# Nanobody substitutions against a bAvd-like domain protein

The target is a bAvd-like domain-containing protein from the Parcubacteria group. Its site is mostly helical, with a short strand and neighboring loops.

Target sequence: MQLPNVVFEFVLKQQDIFFVLFADVKFLPRGEQVLKINYLIKHMINDTHKLSGQFSMDIPIFKKTYDFMREFYVFELDFPKKDRYTLGQRCEFYIVDVLEGVMIAAQTEKSKKLQILEGVSNKLDLLKVFIRLSADLKILSDKRYIVCQNHLQEIGRMLGGWMRSVRE

Starting nanobody: DVQLVESGGGLVQAGGSLGLSCAASGTTISDNSMGWYRQAPGKQREMVATSNSWGYETYADSAKGRFTISRDNAKNTVYLQMNSLKPEDTAVYYCNYRRRRGFGVQRSYWGQGTQVTVSS

This is the structural model for those sequences.
């Protein structure tokens, strides 16, 4: 039986995402690295039609969250298969929610920005819970948990600073 | 598998209101993005309103202040309340569902559409 076109296209796009995340993209020209990363981000969070031209790694909290996404993806390869599709997928959803929320907040007027950032804060808190759970269940090693915790604390500090700035 | 069924379209006078609904089956909408798009004859399909997986709503400039997207997760249904309708709102309105894949590419599904006609 031949796979449907939608399923076949999805498989090809997953291989492209794997290539961007795991292939040594440092061997590509810098412009191609940017295009591949923008392609990845657009296809993970592309349901916001107002993100005109701002899938930019120039937003510091976005870059930090992207760096965490890359590292978590690598750690997730060592998850047992069942945990990858449950616990791992929940973490993936929250990571993408934070990336998307940061981009939306960056282009939202100041009067509405705080509500969006509070939503991002809630997603970040949920992400921290599932990362802690992964360590408690011995799915993440103590060493890898500390790496994740350091990333998430830095993202949290940046988010908190942004929210304070918007409140003033 | 995934099916989206729009309803609530019809003929309405300018200044009037209509409520559209989109019932989803074969999936759960609560963790996924939903949206309303429209296509007038001879024009490209355009976004009207979206609601992403954590509840952020986006509206086209032509819809802001007049249209409201909402969800009922218990009924697995998304709504578009359209007020102060104008003849230029005349179009086929389509429901859109984007299924989350975590780090994978989201998959997009479309309904068959419902006609909205606004007479002057």
């Amino acid at each position: 039986m031949q796979l449907p076109n939608v399923v076949f296209e999805f498989v090809l796009k997953q291989q492209d995402i794997f290539f961007v995340l795991f292939a040594d993209v440092k061997f590509l020209p810098r412009g191609e690295q940017v295009l591949k990363i923008n392609y990845l981000i657009k296809h993970m969070i592309n349901d916001t039609h107002k993100l005109s031209g701002q899938f930019s790694m120039d937003i510091p909290i976005f870059k930090k969250t992207y760096d965490f996404m890359r590292e978590f993806y690598v750690f997730e390869l060592d998850f047992p298969k069942k945990d990858r599709y449950t616990l791992g997928q929940r973490c993936e959803f929250y990571i993408v929610d934070v990336l998307e929320g940061v981009m939306i907040a960056a282009q939202t007027e100041k009067s509405k920005k705080l509500q969006i950032l509070e939503g991002v804060s809630n997603k970040l808190d949920l992400l921290k819970v599932f990362i802690r759970l992964s360590a408690d269940l011995k799915i993440l090693s103590d060493k890898r948990y500390i790496v994740c915790q350091n990333h998430l604390q830095e993202i949290g500090r940046m988010l908190g600073g942004w929210m304070r700035s918007v409140r003033e | 598998d995934v099916q989206l069924v729009e309803s609530g379209g019809g003929l309405v006078q300018a200044g009037g209101s209509l409520g559209l609904s989109c019932a989803a089956s074969g999936t759960t909408i609560s963790d996924n993005s939903m949206g309303w798009y429209r296509q007038a004859p001879g024009k490209q399909r355009e976004m009207v309103a979206t609601s992403n997986s954590w509840g952020y709503e986006t509206y086209a400039d032509s819809a802001k202040g007049r249209f409201t997207i909402s969800r009922d997760n218990a009924k697995n249904t998304v709504y578009l309340q359209m007020n102060s309708l104008k003849p230029e709102d005349t179009a086929v309105y389509y429901c859109n569902y984007r299924r989350r894949r975590g780090f994978g590419v989201q998959r997009s599904y479309w309904g068959q559409g419902t006609q909205v006609t606004v007479s002057s």

Structures and outcomes alike are computed predictions for the interface, not measurements. Each trial alters the template, the best design so far. Numbering is sequential along each chain, with no antibody scheme, and residues are the binder's unless assigned to the target.

Trial 1. Predicted affinity class for R107E: severely compromised. R107, in CDR3, has no stable target contact, yet the variant has no reliable pose. Charge reversal may matter, but the contacts do not explain the loss.

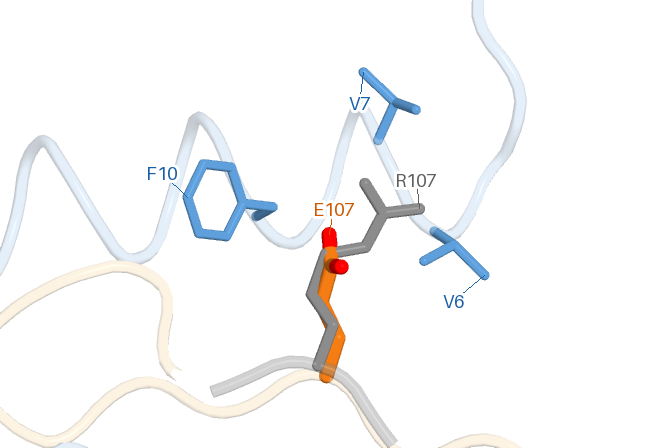
R107E on the template's pose near target V6, V7 and F10, with the old side chain gray, the new one orange and target residues blue. Here and below, any dashes link polar atoms that lie close in one sampled model; only those that persist from model to model count as bonds in the text.

Trial 2. The Y56S/G102E/G104Q variant is built from the template and is predicted to be much the weaker binder. Y56, in CDR2, rests on target I104 and I116, while both CDR3 glycines graze target M44. No credible pose emerges. Lost hydrophobic packing or crowding at the glycines could be responsible.

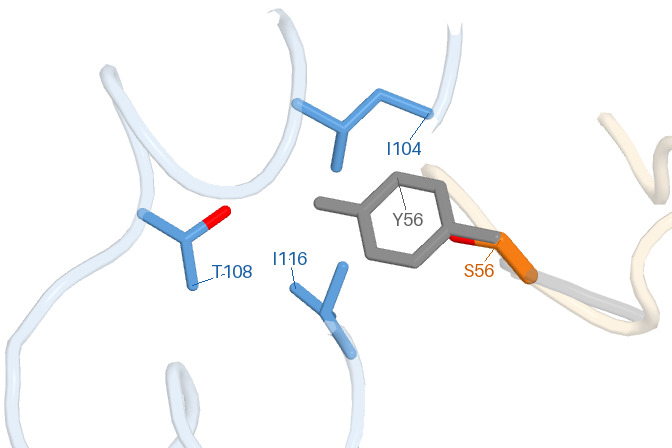
Y56S on the template's pose, with target I104, T108 and I116.

Trial 3. The F103Y variant is dropped, with far worse predicted binding. F103, in CDR3, nestles among target M44, M69, F72, Y73, E92, I95 and V96, and its backbone hydrogen-bonds to target E92. One added hydroxyl leaves the pose unresolved, suggesting that this largely nonpolar pocket fits phenylalanine closely.

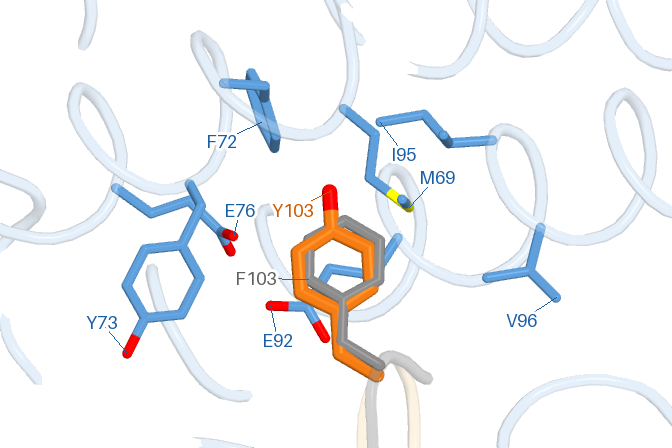
F103Y with target M69, F72, Y73, E92, I95 and V96.

Trial 4. After T50S, N52D, R100T and G102Y, predicted affinity is much lower. In CDR2, T50 and N52 lightly touch target D47 and E100, respectively. In CDR3, R100 forms a salt bridge with target D97 and both packs against and hydrogen-bonds to target F93. The variant cannot be placed reliably. Threonine cannot form that bridge, aspartate may repel target E100, and tyrosine may crowd position 102.

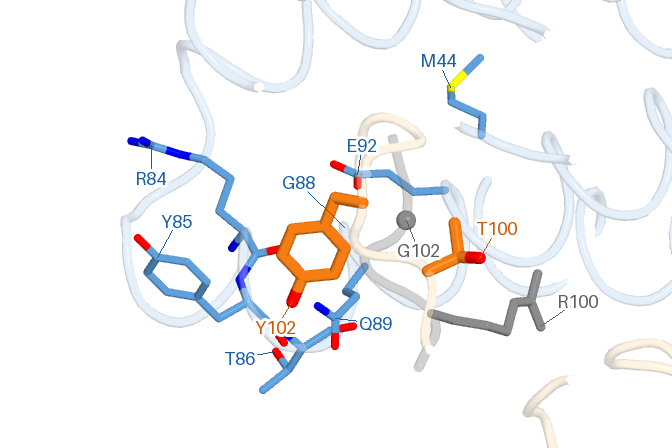
G102Y and R100T on the template's pose, with target M44, Y85, Q89 and E92.

Trial 5. Against the target, the Y56D/R100A/F103Y/R107I variant is predicted to perform far worse than the template. It has no dependable pose. F103Y is already damaging alone, so the cost of removing the Y56 ring or the R100 salt bridge cannot be read here.

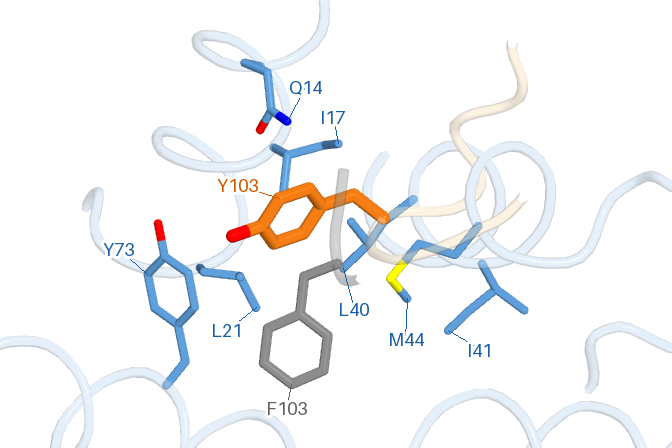
F103Y on the template's pose, with target I17, L21, L40, M44 and Y73.

Trial 6. Think of W54Y/E57T/Y59E/N96R as a predicted upgrade to binding. In CDR2, W54 lies against target G101, G119 and K123. Y54 covers target G101, G119 and V120 and hydrogen-bonds to the backbone of target D97. Positions 57 and 96 make no lasting contact, and 59 only skims target K50, before or after. N52 gains a hydrogen bond to target E100, and R98 one to the backbone of target K42. Tyrosine's ring and hydroxyl plausibly help, although W54Y is not isolated. This variant becomes the template.

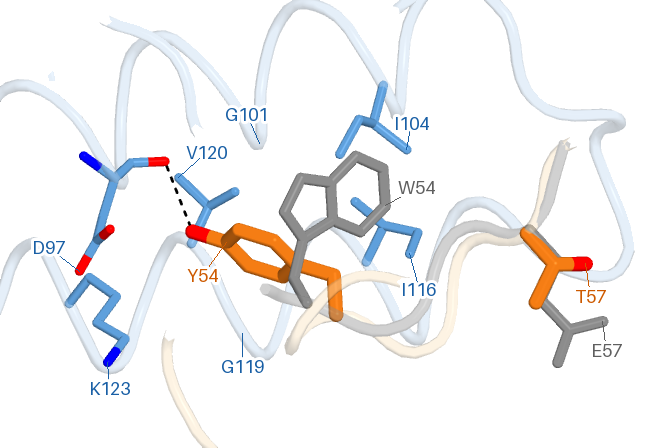
W54Y and E57T, with the old binder laid onto the new pose, near target D97, G101, G119 and V120.

Trial 7. Predicted affinity class for S33T/R98T/R100E/F103Y: heavily compromised. In the template, S33 of CDR1 meets target N46, R98 bonds to target K42, and R100 pairs with target D97. No trustworthy pose remains. Glutamate would put like charges together at that pair, but F103Y alone could account for the result.

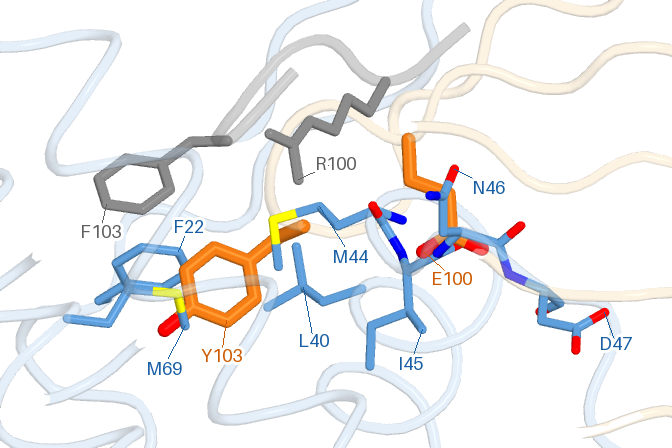
F103Y and R100E on the template's pose, with target L40, M44, N46 and M69.

Trial 8. Built from the template, the N32L/G102Q/F103V/V105S variant is modelled as by far the weaker binder. N32 has no persistent contact, V105 leans on target H43, and F103 fills its pocket. The variant's placement is uncertain. Valine probably underfills the pocket, though the other substitutions may contribute.

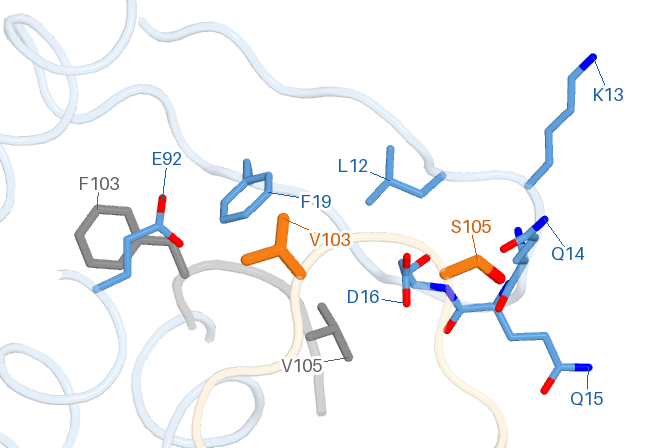
F103V and V105S on the template's pose, with target L12, Q14, F19 and E92.

Trial 9. The G102W variant is discarded, as it is expected to bind far worse. G102 just brushes target M44, E92, F93 and V96, and tryptophan yields no convincing pose. These light contacts may mark a tight space, or the loop may need a backbone shape that glycine adopts most easily.

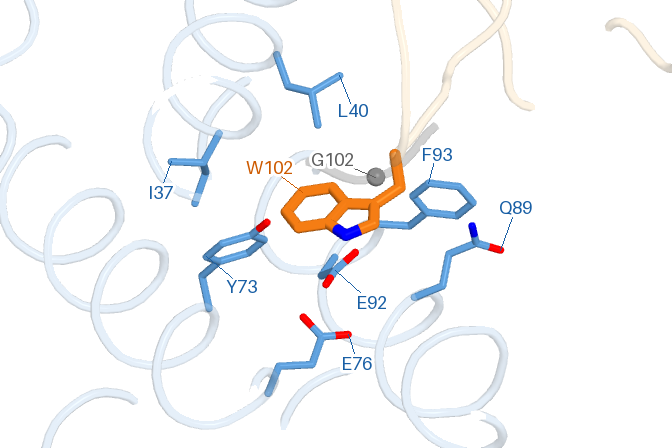
G102W with target L40, Y73, Q89, E92 and F93.

Trial 10. After G104F, predicted affinity is higher. G104 only grazes target H43 and M44, whereas F104 packs against target L40 and Y73, probably burying hydrophobic surface that glycine leaves unused. The pose shifts. In CDR1, D31 gains a salt bridge to target R90 and packing on target F93, and S33 hydrogen-bonds to target D47. The R98 bond to target K42 goes, as do the F103 contact with target F72 and the V105 contact with target H43. G104F joins the template.

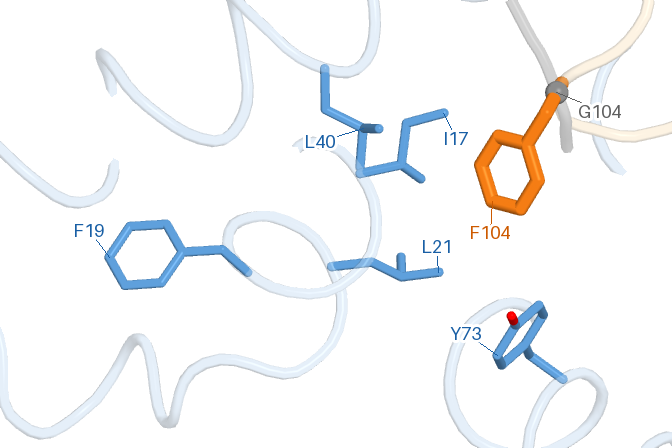
G104F with target I17, F19, L21, L40 and Y73.

Trial 11. The Y56L variant is predicted to perform much worse than the template. Y56 now spans target L51 and I104, but leucine retains only the latter. The binder moves, and N52 loses its bond to target E100, Y54 its packing on target D97, and F103 its contact with target M44. Tyrosine seems to steady the wider interface in a way that hydrophobicity alone does not.

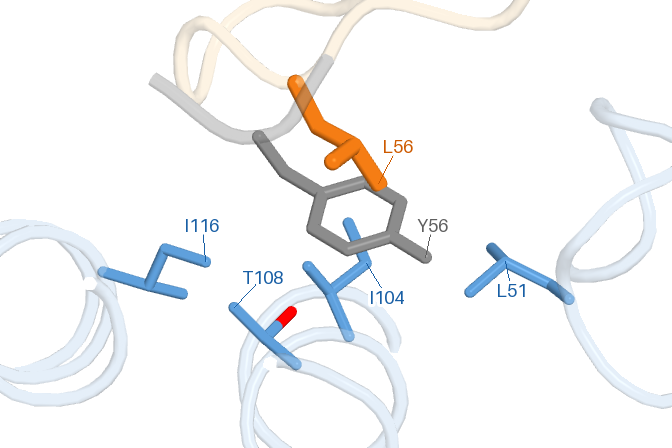
Y56L with target L51, I104, T108 and I116.

Trial 12. Think of N32Q/G55N/S108T as an upgrade to modelled binding. Q32 keeps a faint contact with target F93 and adds one with target N46. T108, in CDR3, newly brushes target V6 and V7, while position 55 still has no steady partner. R98 moves its packing from target D47 to target N46, and F103 loses contact with target M44. These small changes do not clearly explain the gain. All three substitutions enter the template.

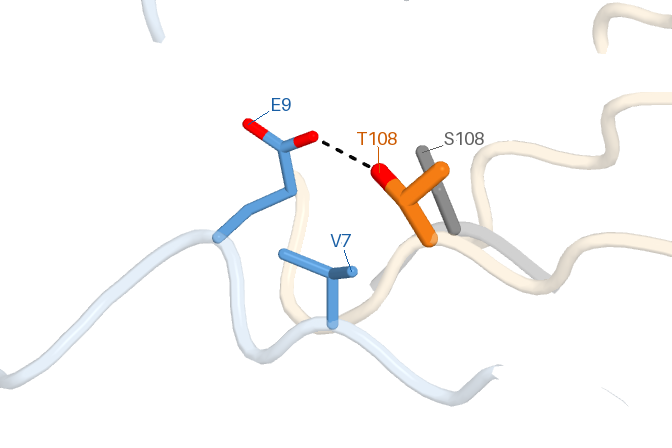
S108T with target V7 and E9.

Trial 13. Predicted affinity class for Q32T/R99H/R100L: compromised. L100 preserves the packing on target F93 and V96, but loses arginine's salt bridge to target D97 and its hydrogen bonds to the backbone of target M44 and F93. T32 gives up its light contacts, and position 99 has no stable ones either way. New contacts, including a D31 salt bridge to target K123, do not compensate. The missing arginine head group is the likeliest cause, though it is not tested alone.

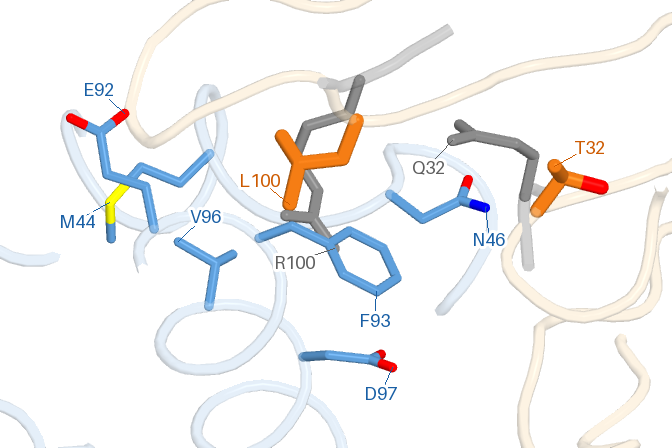
R100L and Q32T with target M44, N46, F93, V96 and D97.

Trial 14. The Y56W/G102I/F103N/R107H variant, built from the template, is computed to be a much weaker binder. W56 keeps the contacts with target I104 and I116. N103 retains target Y73 and the backbone bond to target E92, but loses packing on target M69, E92 and V96. I102 reaches target R84 and Y85, and position 107 trades target F8 for target I17. In the shifted pose, F104 takes up target M69 and Y73, while D31, S33 and S53 lose contacts. CDR3 appears to reseat, perhaps to refill the vacated pocket.

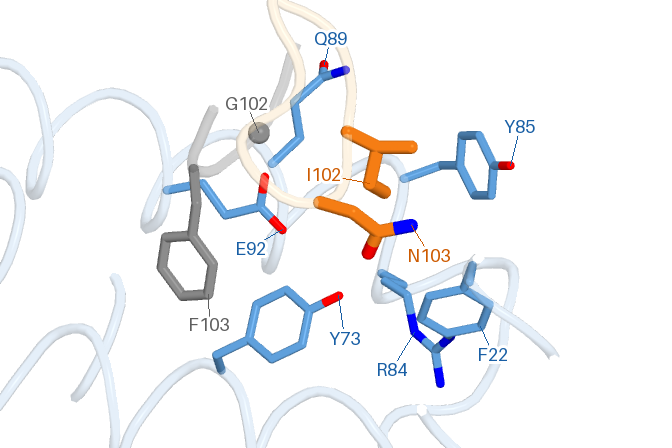
F103N and G102I, with the old binder laid onto the new pose, near target Y73, R84, Y85 and E92.

Trial 15. The Y56F/R98Y/G102N/F104N variant is set aside, with far poorer predicted binding. In the template, F104 now lies among target F10, I17, L40, H43 and M44, and R98 hydrogen-bonds to the backbone of target N46. No clear pose survives. Asparagine likely suits the hydrophobic patch poorly, but losing G102, R98 or the Y56 hydroxyl could also matter.

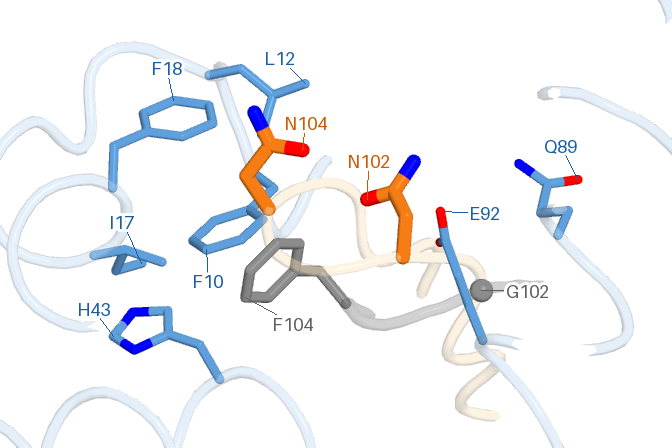
F104N and G102N on the template's pose, with target F10, I17, H43 and E92.

Trial 16. After Y56L, R96H and T108F, expected affinity is far lower. Position 56 moves from target I104 and I116 to target K112 and I116. F108 leaves the edge of target V6 and V7 for target N46, and position 96 still makes no steady contact. As the pose shifts, R98 gains a salt bridge to target E100, but N52 loses its bond there and D31 and S33 lose contacts. Y56L, harmful alone earlier, may be enough to explain this.

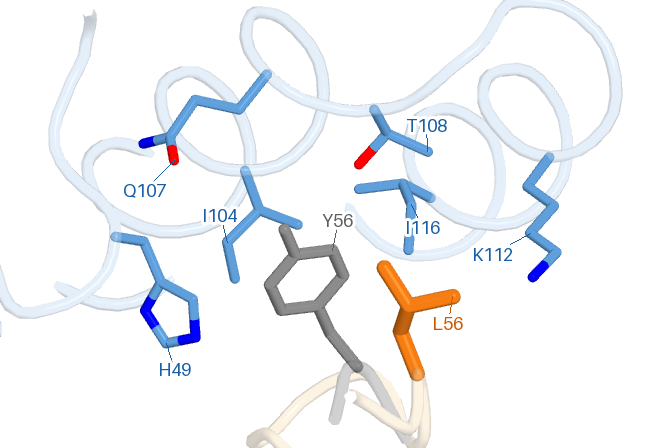
Y56L with target I104, T108, K112 and I116.

The best design comes from trial 12 and carries N32Q, W54Y, G55N, E57T, Y59E, N96R, G104F and S108T. It is predicted to bind far better than the starting nanobody, with a reliably modelled interface.

Final sequence: DVQLVESGGGLVQAGGSLGLSCAASGTTISDQSMGWYRQAPGKQREMVATSNSYNYTTEADSAKGRFTISRDNAKNTVYLQMNSLKPEDTAVYYCRYRRRRGFFVQRTYWGQGTQVTVSS

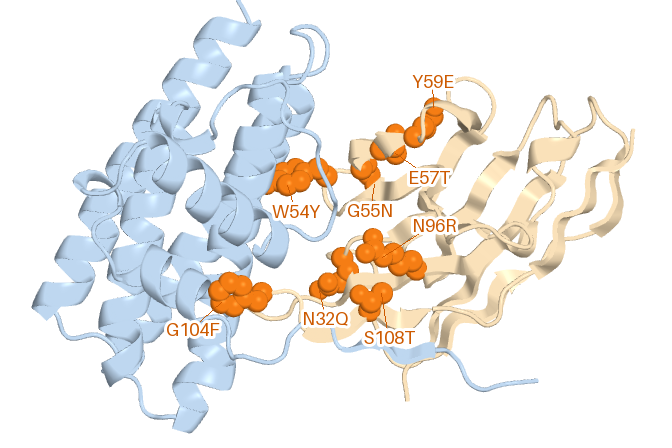
The final complex, with the target pale blue, the binder pale orange and side chains that differ from the start as orange spheres.

For this target, the predictions favor adjacent phenylalanines in CDR3: F103 against target M69, Y73 and V96, and F104 against target F10, I17, L40 and M44. They favor glycine at 102 and arginine at 100, which combines packing with a salt bridge to target D97. In CDR2, they favor Y54 across the target helix at G101 and G119, and Y56 on target I104 and I116. Polar S33, N52 and S53 support this core through hydrogen bonds to target D47, E100 and K123, respectively. The clearest things to avoid are a hydroxyl on the ring at 103, bulk at 102, leucine at 56 and glutamate at 107. Small or polar side chains at 103 and 104, and loss of the positive charge at 100, also look unfavorable, although that evidence comes largely from combined substitutions.